Biochemist: How does an antibody grip a surface where isoleucines and a phenylalanine lie among glutamates that are costly to take out of water? That is the problem at this site on a DUF5615 domain-containing protein.

The target is: MFKHKILADENIDYLIIKRLKQAGFDVISIAEEYRSISDKEILEISLQFNAVLLTEDSDFGEWIFSHRKKAVSVIFLRYNKTDINSIIDTLISVLKKYEASLINKFIVITTKKIRIRDIP

The starting Fv is: VH: QVQLQESGPGLVKPSETLSLTCTVSGFSLRGDFWHWVRQAPGKGLEWLGVILSAGSADYNTPFTSRLTISVDTSKNQFSLKLSSVTAADTAVYYCARSYLLVIDHWGQGTLVTVSS VL: EIVLTQSPDFQSVTPKEKVTITCRASQSVDDLLHWYQQKPDQSPKLLIKHASELESGIPSRFSGSGSGTDFTLTINSLEAEDAATYYCQQSRIMPFTFGQGTKLEIK

Predicted structure:
Amino acid sequence: MFKHKILADENIDYLIIKRLKQAGFDVISIAEEYRSISDKEILEISLQFNAVLLTEDSDFGEWIFSHRKKAVSVIFLRYNKTDINSIIDTLISVLKKYEASLINKFIVITTKKIRIRDIP
Amino acid sequence: QVQLQESGPGLVKPSETLSLTCTVSGFSLRGDFWHWVRQAPGKGLEWLGVILSAGSADYNTPFTSRLTISVDTSKNQFSLKLSSVTAADTAVYYCARSYLLVIDHWGQGTLVTVSS
Amino acid sequence: EIVLTQSPDFQSVTPKEKVTITCRASQSVDDLLHWYQQKPDQSPKLLIKHASELESGIPSRFSGSGSGTDFTLTINSLEAEDAATYYCQQSRIMPFTFGQGTKLEIK
Repeated sequence: MFKHKILADENIDYLIIKRLKQAGFDVISIAEEYRSISDKEILEISLQFNAVLLTEDSDFGEWIFSHRKKAVSVIFLRYNKTDINSIIDTLISVLKKYEASLINKFIVITTKKIRIRDIP
Repeated sequence: QVQLQESGPGLVKPSETLSLTCTVSGFSLRGDFWHWVRQAPGKGLEWLGVILSAGSADYNTPFTSRLTISVDTSKNQFSLKLSSVTAADTAVYYCARSYLLVIDHWGQGTLVTVSS
Repeated sequence: EIVLTQSPDFQSVTPKEKVTITCRASQSVDDLLHWYQQKPDQSPKLLIKHASELESGIPSRFSGSGSGTDFTLTINSLEAEDAATYYCQQSRIMPFTFGQGTKLEIK
């Protein structure tokens, strides 16, 4: 079982969070914990928990990668809203299959492809 | 004004479960992180764990098998249960709040003695 | 886990003197290092957050500096009420950890 917390930023669809929790994952939702919170604070919380940051925000993902934040673990979801059930199934499969191998990686998940990159 | 107050039995027998409640006033539990910290007599501070209002918790490594932190948002309370206690668990127990990643408010502390 | 080592463990200090307490982290904590004062039979009290930011209501004789692994708490012109134990604490990564403490006595 995947043992790390998943930190979902405020833009992650509630259905994704619900399905992850139903599958037994430990999810911290920024939207549920509602506060005015910066991207830096989200990153710091993710690092404090040694969590995997889950985001759909391409600018935040690119910022992490370009600034070489080596301790960060990120899953970036890219999908059309009509494919939400498919992206959820793919995400859950990735979490169960790769587990600790996802740590300190920048991961892009689409409905058809998984790209895993080391943060340089 | 944020106020935190620990409550629970001051005496617990070895092998039993230590149970404490922190009552929070002046603030909702939502939006902040809620901690337990303890201090054995004459010793330093030891972080036990944290809980968020939606129930996600994290524990210090030595305690992962014995410690449960829980939250009751309807009562604006969070609680600690520490099972299988020994004399080494005698300490002053503090509840605390962190805001913007900094613990900035502490309860007054409650001494729990583990003795036969 | 991140170990914080304070120096000195104890210090006896004359009022009006400058006091320096150090905290060394076993790995970088960036600026997520905080200082607490604990008087006998009292709860800890936040003095300095984020290495150098003075908490509201704390006298300006207290200051903090450092980043990464090496941090300093300074008390300029020590007063009698500053007799206490001082702890550094990191919040960079869980588990949160405290230094072993530095006890200041007035003489």

Structural biologist: It has to cover the hydrocarbon while leaving the polar groups with partners. All structures and binding outcomes here are computed, not measured. Binder residues carry HC or LC for heavy or light chain, and numbering is sequential along each chain.

Biochemist: HC Leu52, in CDR-H2, rests against target Ile28, Glu33 and Phe49. Is HC L52I an improvement over the starting design, our reference?

Structural biologist: No, it's a predicted step backward. No reliable bound structure emerges, so I can only infer that branching nearer the backbone fits this patch poorly.

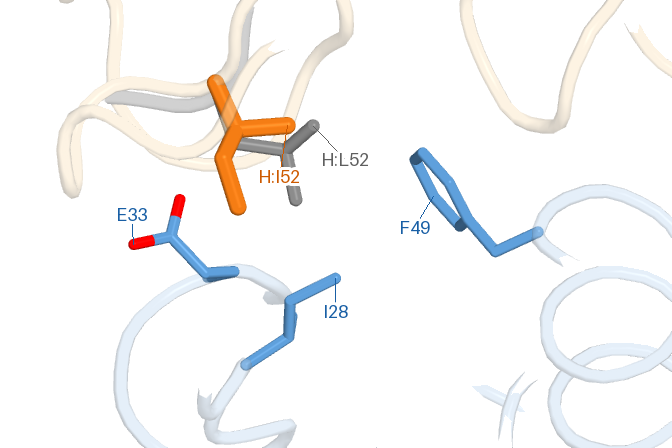
HC L52I beside target Ile28, Glu33 and Phe49, with the old side chain gray, the new one orange and target residues blue. Throughout, dashed lines are the polar contacts of just the one model drawn; the discussion ignores those that don't recur across predictions.

Biochemist: LC Ile93, in CDR-L3, only grazes target Leu47 and Gln48. Can you tell me whether LC I93N damages the interface?

Structural biologist: Yes, predicted binding suffers. The variant can't be placed with confidence, and such marginal contacts don't explain the loss.

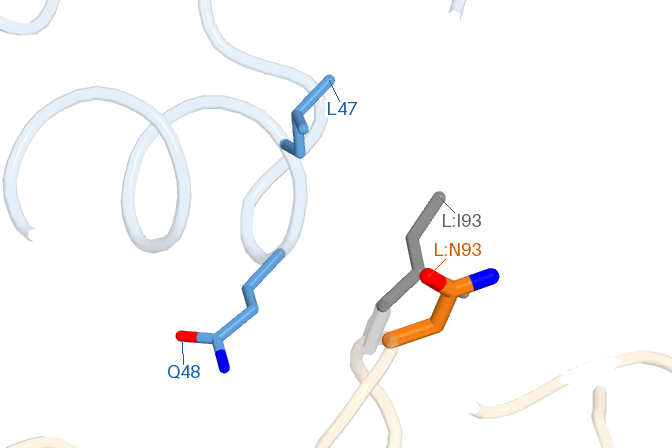
LC I93N beside target Leu47 and Gln48.

Biochemist: Which way does affinity move with HC L52N, back at the leucine on target Ile28, Glu33 and Phe49?

Structural biologist: Downward, by prediction. The binding geometry is uncertain, but a polar amide is probably a poor cover for two hydrophobic side chains.

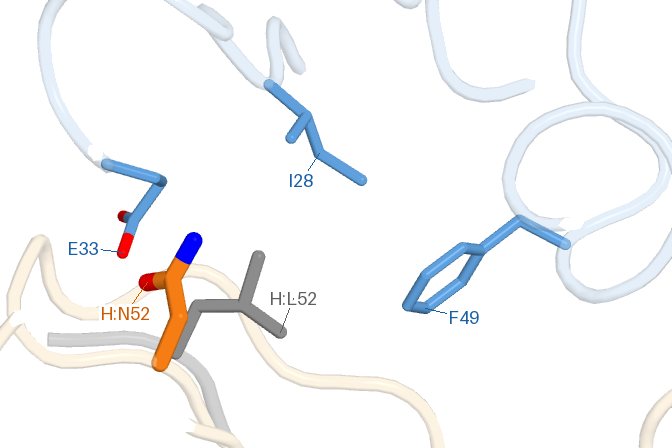
HC L52N laid onto the reference's pose, with target Ile28, Glu33 and Phe49.

Biochemist: HC Ser56, in CDR-H2, hydrogen-bonds to target Lys5 and Asp26. How would HC S56R change the interaction?

Structural biologist: It is expected to weaken it. There is no dependable pose to inspect. Arginine could pair with the aspartate, but its positive charge may be unwelcome beside the lysine.

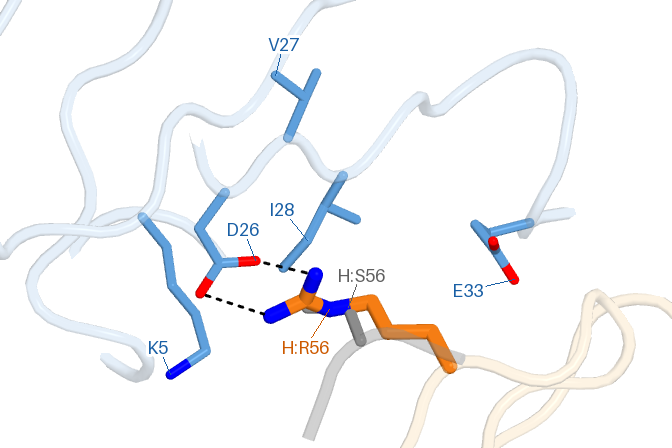
HC S56R with target Lys5, Asp26, Val27, Ile28 and Glu33.

Biochemist: HC S56Y/Y99Q replaces that same hydrogen-bonding serine and a CDR-H3 tyrosine with no steady target contact. Is binding enhanced?

Structural biologist: No, modelled binding is essentially unaltered. HC Tyr56 lies across target Lys5, Asp26, Val27, Ile28 and Phe49, while HC Gln99 finds no lasting partner. Target Lys5 gains a salt bridge to HC Asp58 but loses its bond to the HC Ala57 backbone. Gains may offset losses, though the two swaps can't be separated. Neither is kept.

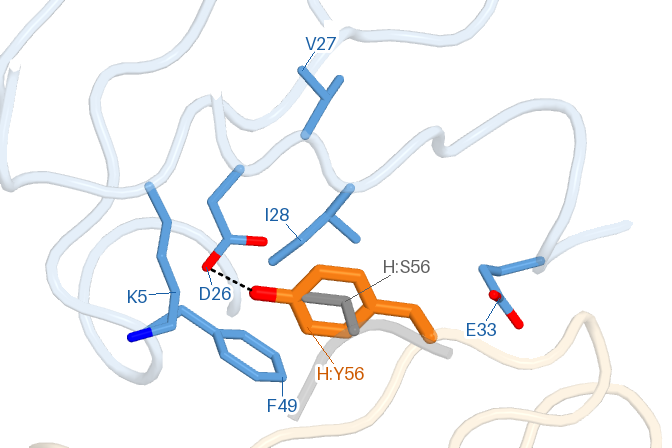
HC S56Y with target Lys5, Asp26, Val27, Ile28 and Phe49.

Biochemist: Does HC L52R improve on the reference, whose leucine meets target Ile28, Glu33 and Phe49?

Structural biologist: No, the prediction is a step backward, with no trustworthy pose. Any attraction to the glutamate may be outweighed by putting a long, charged side chain on a hydrophobic patch.

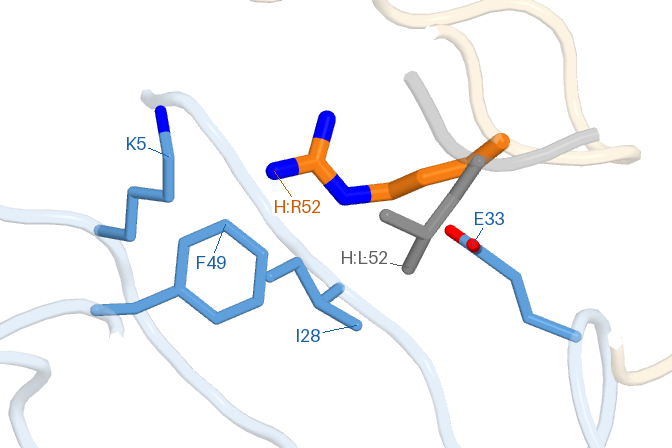
HC L52R with target Lys5, Ile28, Glu33 and Phe49.

Biochemist: HC Arg30, in CDR-H1, hydrogen-bonds to the backbone of target Ala31 and Glu32. Does HC R30W damage the interface?

Structural biologist: No, binding is predicted to hold. Tryptophan keeps the bond to target Glu32 and leans on that residue and Arg35, perhaps making up for the lost bond to Ala31. With no clear gain, arginine stays.

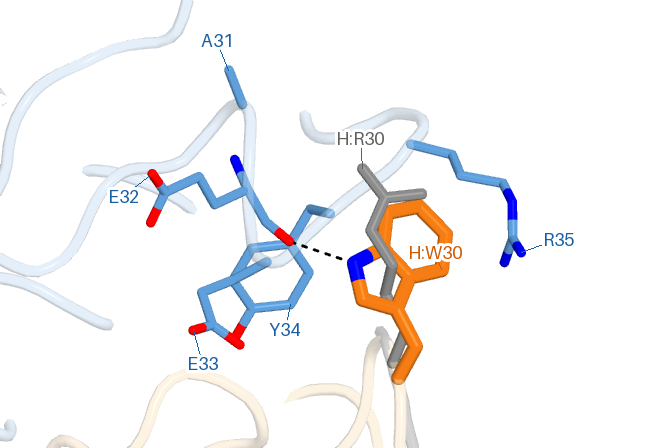
HC R30W with target Ala31, Glu32, Glu33, Tyr34 and Arg35.

Biochemist: HC Gly31 brushes target Glu33, Tyr34 and Arg35, while HC Leu52 covers its Ile28, Glu33 and Phe49 patch on the target. Where does affinity go with HC G31A/L52H?

Structural biologist: Computed affinity goes down, and the complex is poorly defined. A polar ring replacing leucine would fit the earlier losses there, but the alanine could also contribute.

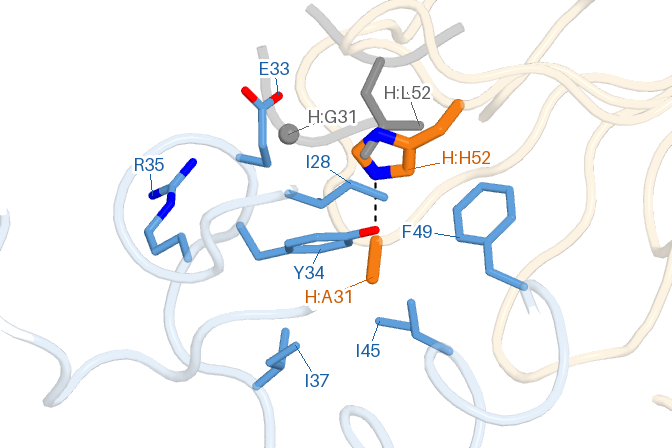
HC G31A/L52H with target Ile28, Glu33, Tyr34, Arg35 and Phe49.

Biochemist: HC Asp32, in CDR-H1, scarcely reaches target Arg35. How would HC D32Y change the interaction?

Structural biologist: It is predicted to strengthen it greatly, and this becomes the reference. The tyrosine itself makes no steady target contact. Elsewhere, HC Arg30 settles against target Glu32 and HC Leu100 against target Tyr34, while HC Leu101 leaves target Ile45. Those shifts hardly explain so large a gain. Removing a negative charge near an acidic surface may help, or the ring may support the neighbouring loops.

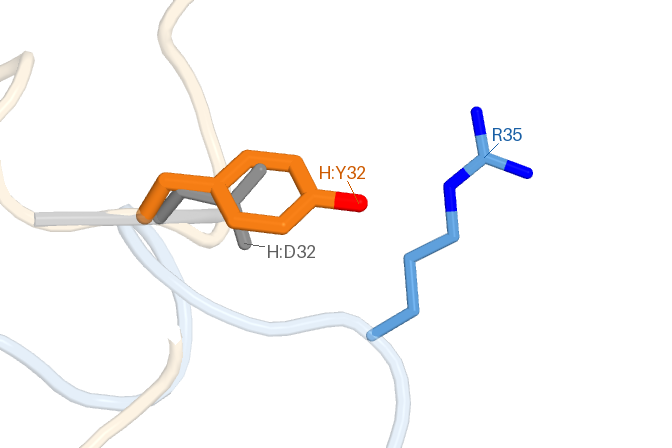
HC D32Y with target Arg35.

Biochemist: HC Leu100, in CDR-H3, now touches target Tyr34, Glu41 and Ile45. Is binding enhanced by HC L100I?

Structural biologist: Yes, greatly enhanced in the prediction, so the swap joins the reference. Isoleucine keeps those contacts, reaches target Ile37 and makes a backbone hydrogen bond to target Gln48. HC Tyr99 now hydrogen-bonds to target Glu41, and HC Val50 meets target Phe49. Since leucine and isoleucine are isomers, shape is the likely cause: the earlier branch may seat this loop better.

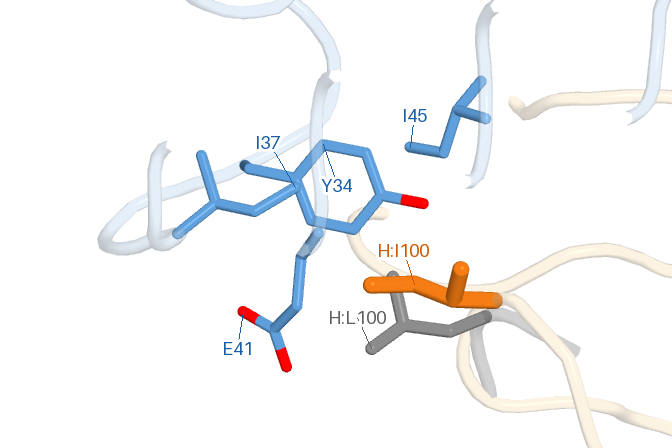
HC L100I with target Tyr34, Ile37, Glu41 and Ile45.

Biochemist: Next door, HC Leu101 lies against target Glu44. Is HC L101W an improvement?

Structural biologist: No, it's predicted to be on par, and isn't kept. Tryptophan spans target Glu41 and Glu44, but HC Ile100 loses touch with target Tyr34. Extra bulk against carboxylates seems to buy little.

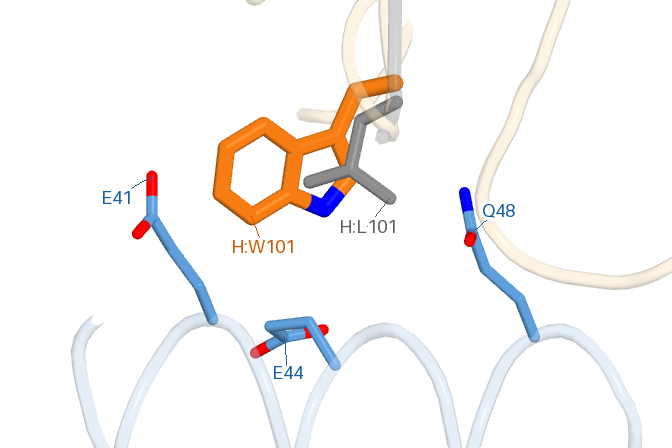
HC L101W with target Glu41, Glu44 and Gln48.

Biochemist: In CDR-H2, HC Ser53 hydrogen-bonds to target Glu33 through both backbone and hydroxyl, and HC Asp58 sits against target Lys5 and Phe49. Does HC S53D/D58A harm the interface?

Structural biologist: Yes, binding is expected to suffer. HC Asp53 keeps only the backbone bond, and HC Ala58 touches only target Phe49. HC Ser56 also loses both hydrogen bonds, and HC Leu52 slips off target Ile28. Facing a glutamate with an acid could hurt, as could removing an acid beside a lysine; either swap may be responsible.

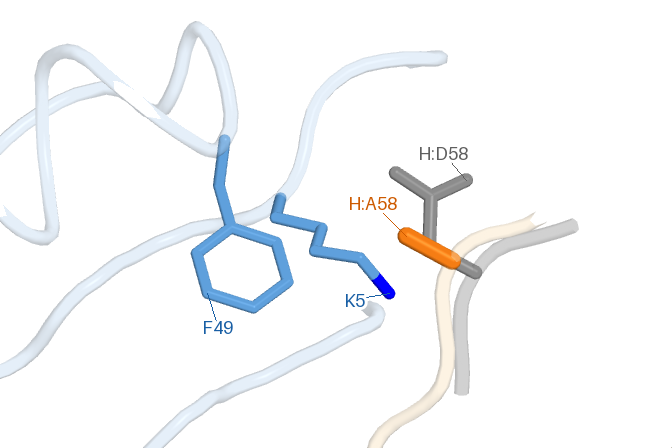
HC D58A with target Lys5 and Phe49.

Biochemist: HC Leu101 still rests on target Glu44, and LC Ile93 skims target Leu47 and Gln48. Which way does affinity move with HC L101S/LC I93N?

Structural biologist: Upward, by prediction, and both swaps enter the reference. HC Ser101 hydrogen-bonds to target Glu44 and Gln48, while LC Asn93 stays peripheral. HC Ile100 and LC Leu32 gain contact with target Glu44, though the former leaves target Tyr34. A small hydroxyl plausibly suits these polar partners. Still, the serine never appears alone, and the asparagine, unfavourable in the starting design, may behave differently here, so the gain belongs to the pair.

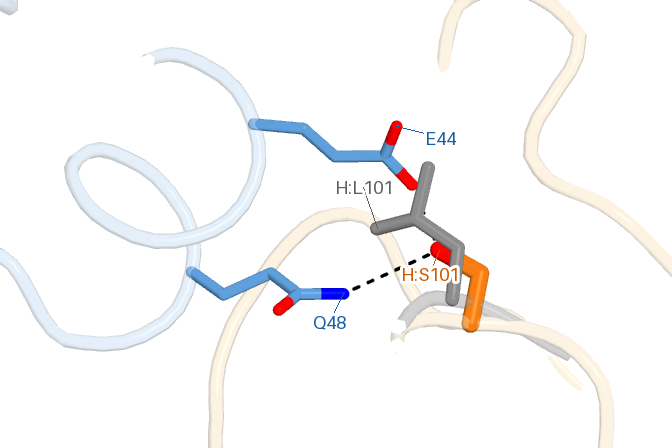
HC L101S with target Glu44 and Gln48.

Biochemist: HC Ile100 now nestles against target Glu41, Glu44 and Ile45. How would HC I100D change the interaction?

Structural biologist: It would weaken it, as modelled. The aspartate lands close to both glutamates, HC Tyr99 lets go of target Glu41, and LC Phe96 parts from target Gln48. Charge repulsion and lost hydrophobic packing are the likely reasons, and isoleucine stays.

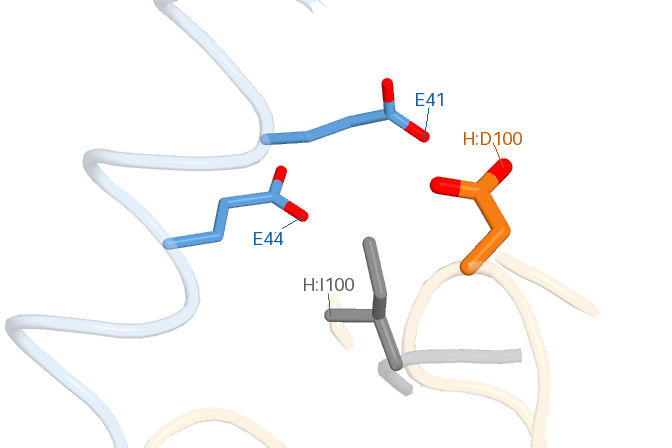
HC I100D with target Glu41 and Glu44, the reference laid onto the variant's pose.

Biochemist: Which design comes out best overall?

Structural biologist: The one carrying HC D32Y/L100I/L101S and LC I93N. It has a confidently modelled interface and far better predicted binding than the start.

Its sequence is: VH: QVQLQESGPGLVKPSETLSLTCTVSGFSLRGYFWHWVRQAPGKGLEWLGVILSAGSADYNTPFTSRLTISVDTSKNQFSLKLSSVTAADTAVYYCARSYISVIDHWGQGTLVTVSS VL: EIVLTQSPDFQSVTPKEKVTITCRASQSVDDLLHWYQQKPDQSPKLLIKHASELESGIPSRFSGSGSGTDFTLTINSLEAEDAATYYCQQSRNMPFTFGQGTKLEIK

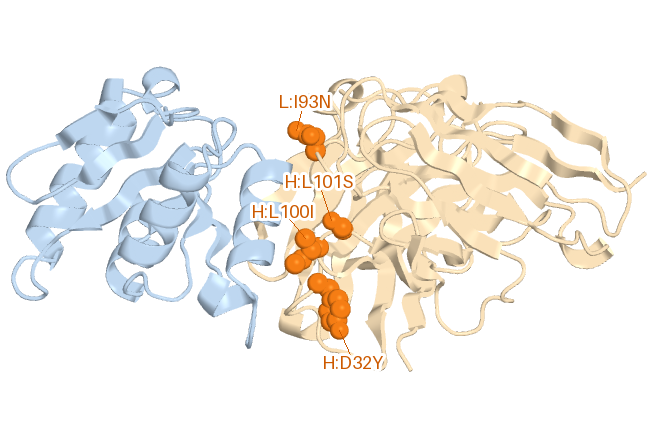
The whole final complex, with the target pale blue, the binder pale orange and side chains that differ from the start as orange spheres.

Biochemist: So what does this target want from a binder?

Structural biologist: The predictions favor closely fitted hydrophobic side chains surrounded by hydrogen bonds. HC Leu52 covers target Ile28, HC Phe33 and Val50 meet target Phe49, and HC Ile100 sits on target Ile45. Shape matters: leucine beats isoleucine at HC position 52, and the reverse holds at HC position 100.

Hydroxyls answer the target's acids, with HC Ser53, Ser56, Tyr99 and Ser101 bonding to target Glu33, Asp26, Glu41 and Glu44, respectively. The backbones of LC Ser91 and Met94 hold target Gln48. At HC position 32, tyrosine is favored over aspartate even without steady contact.

The predictions argue against aspartate at HC position 100, arginine at HC position 56, polar or charged replacements for HC Leu52, and the HC S53D/D58A pair. Tryptophan at HC position 30 or 101 is tolerated but brings no predicted gain.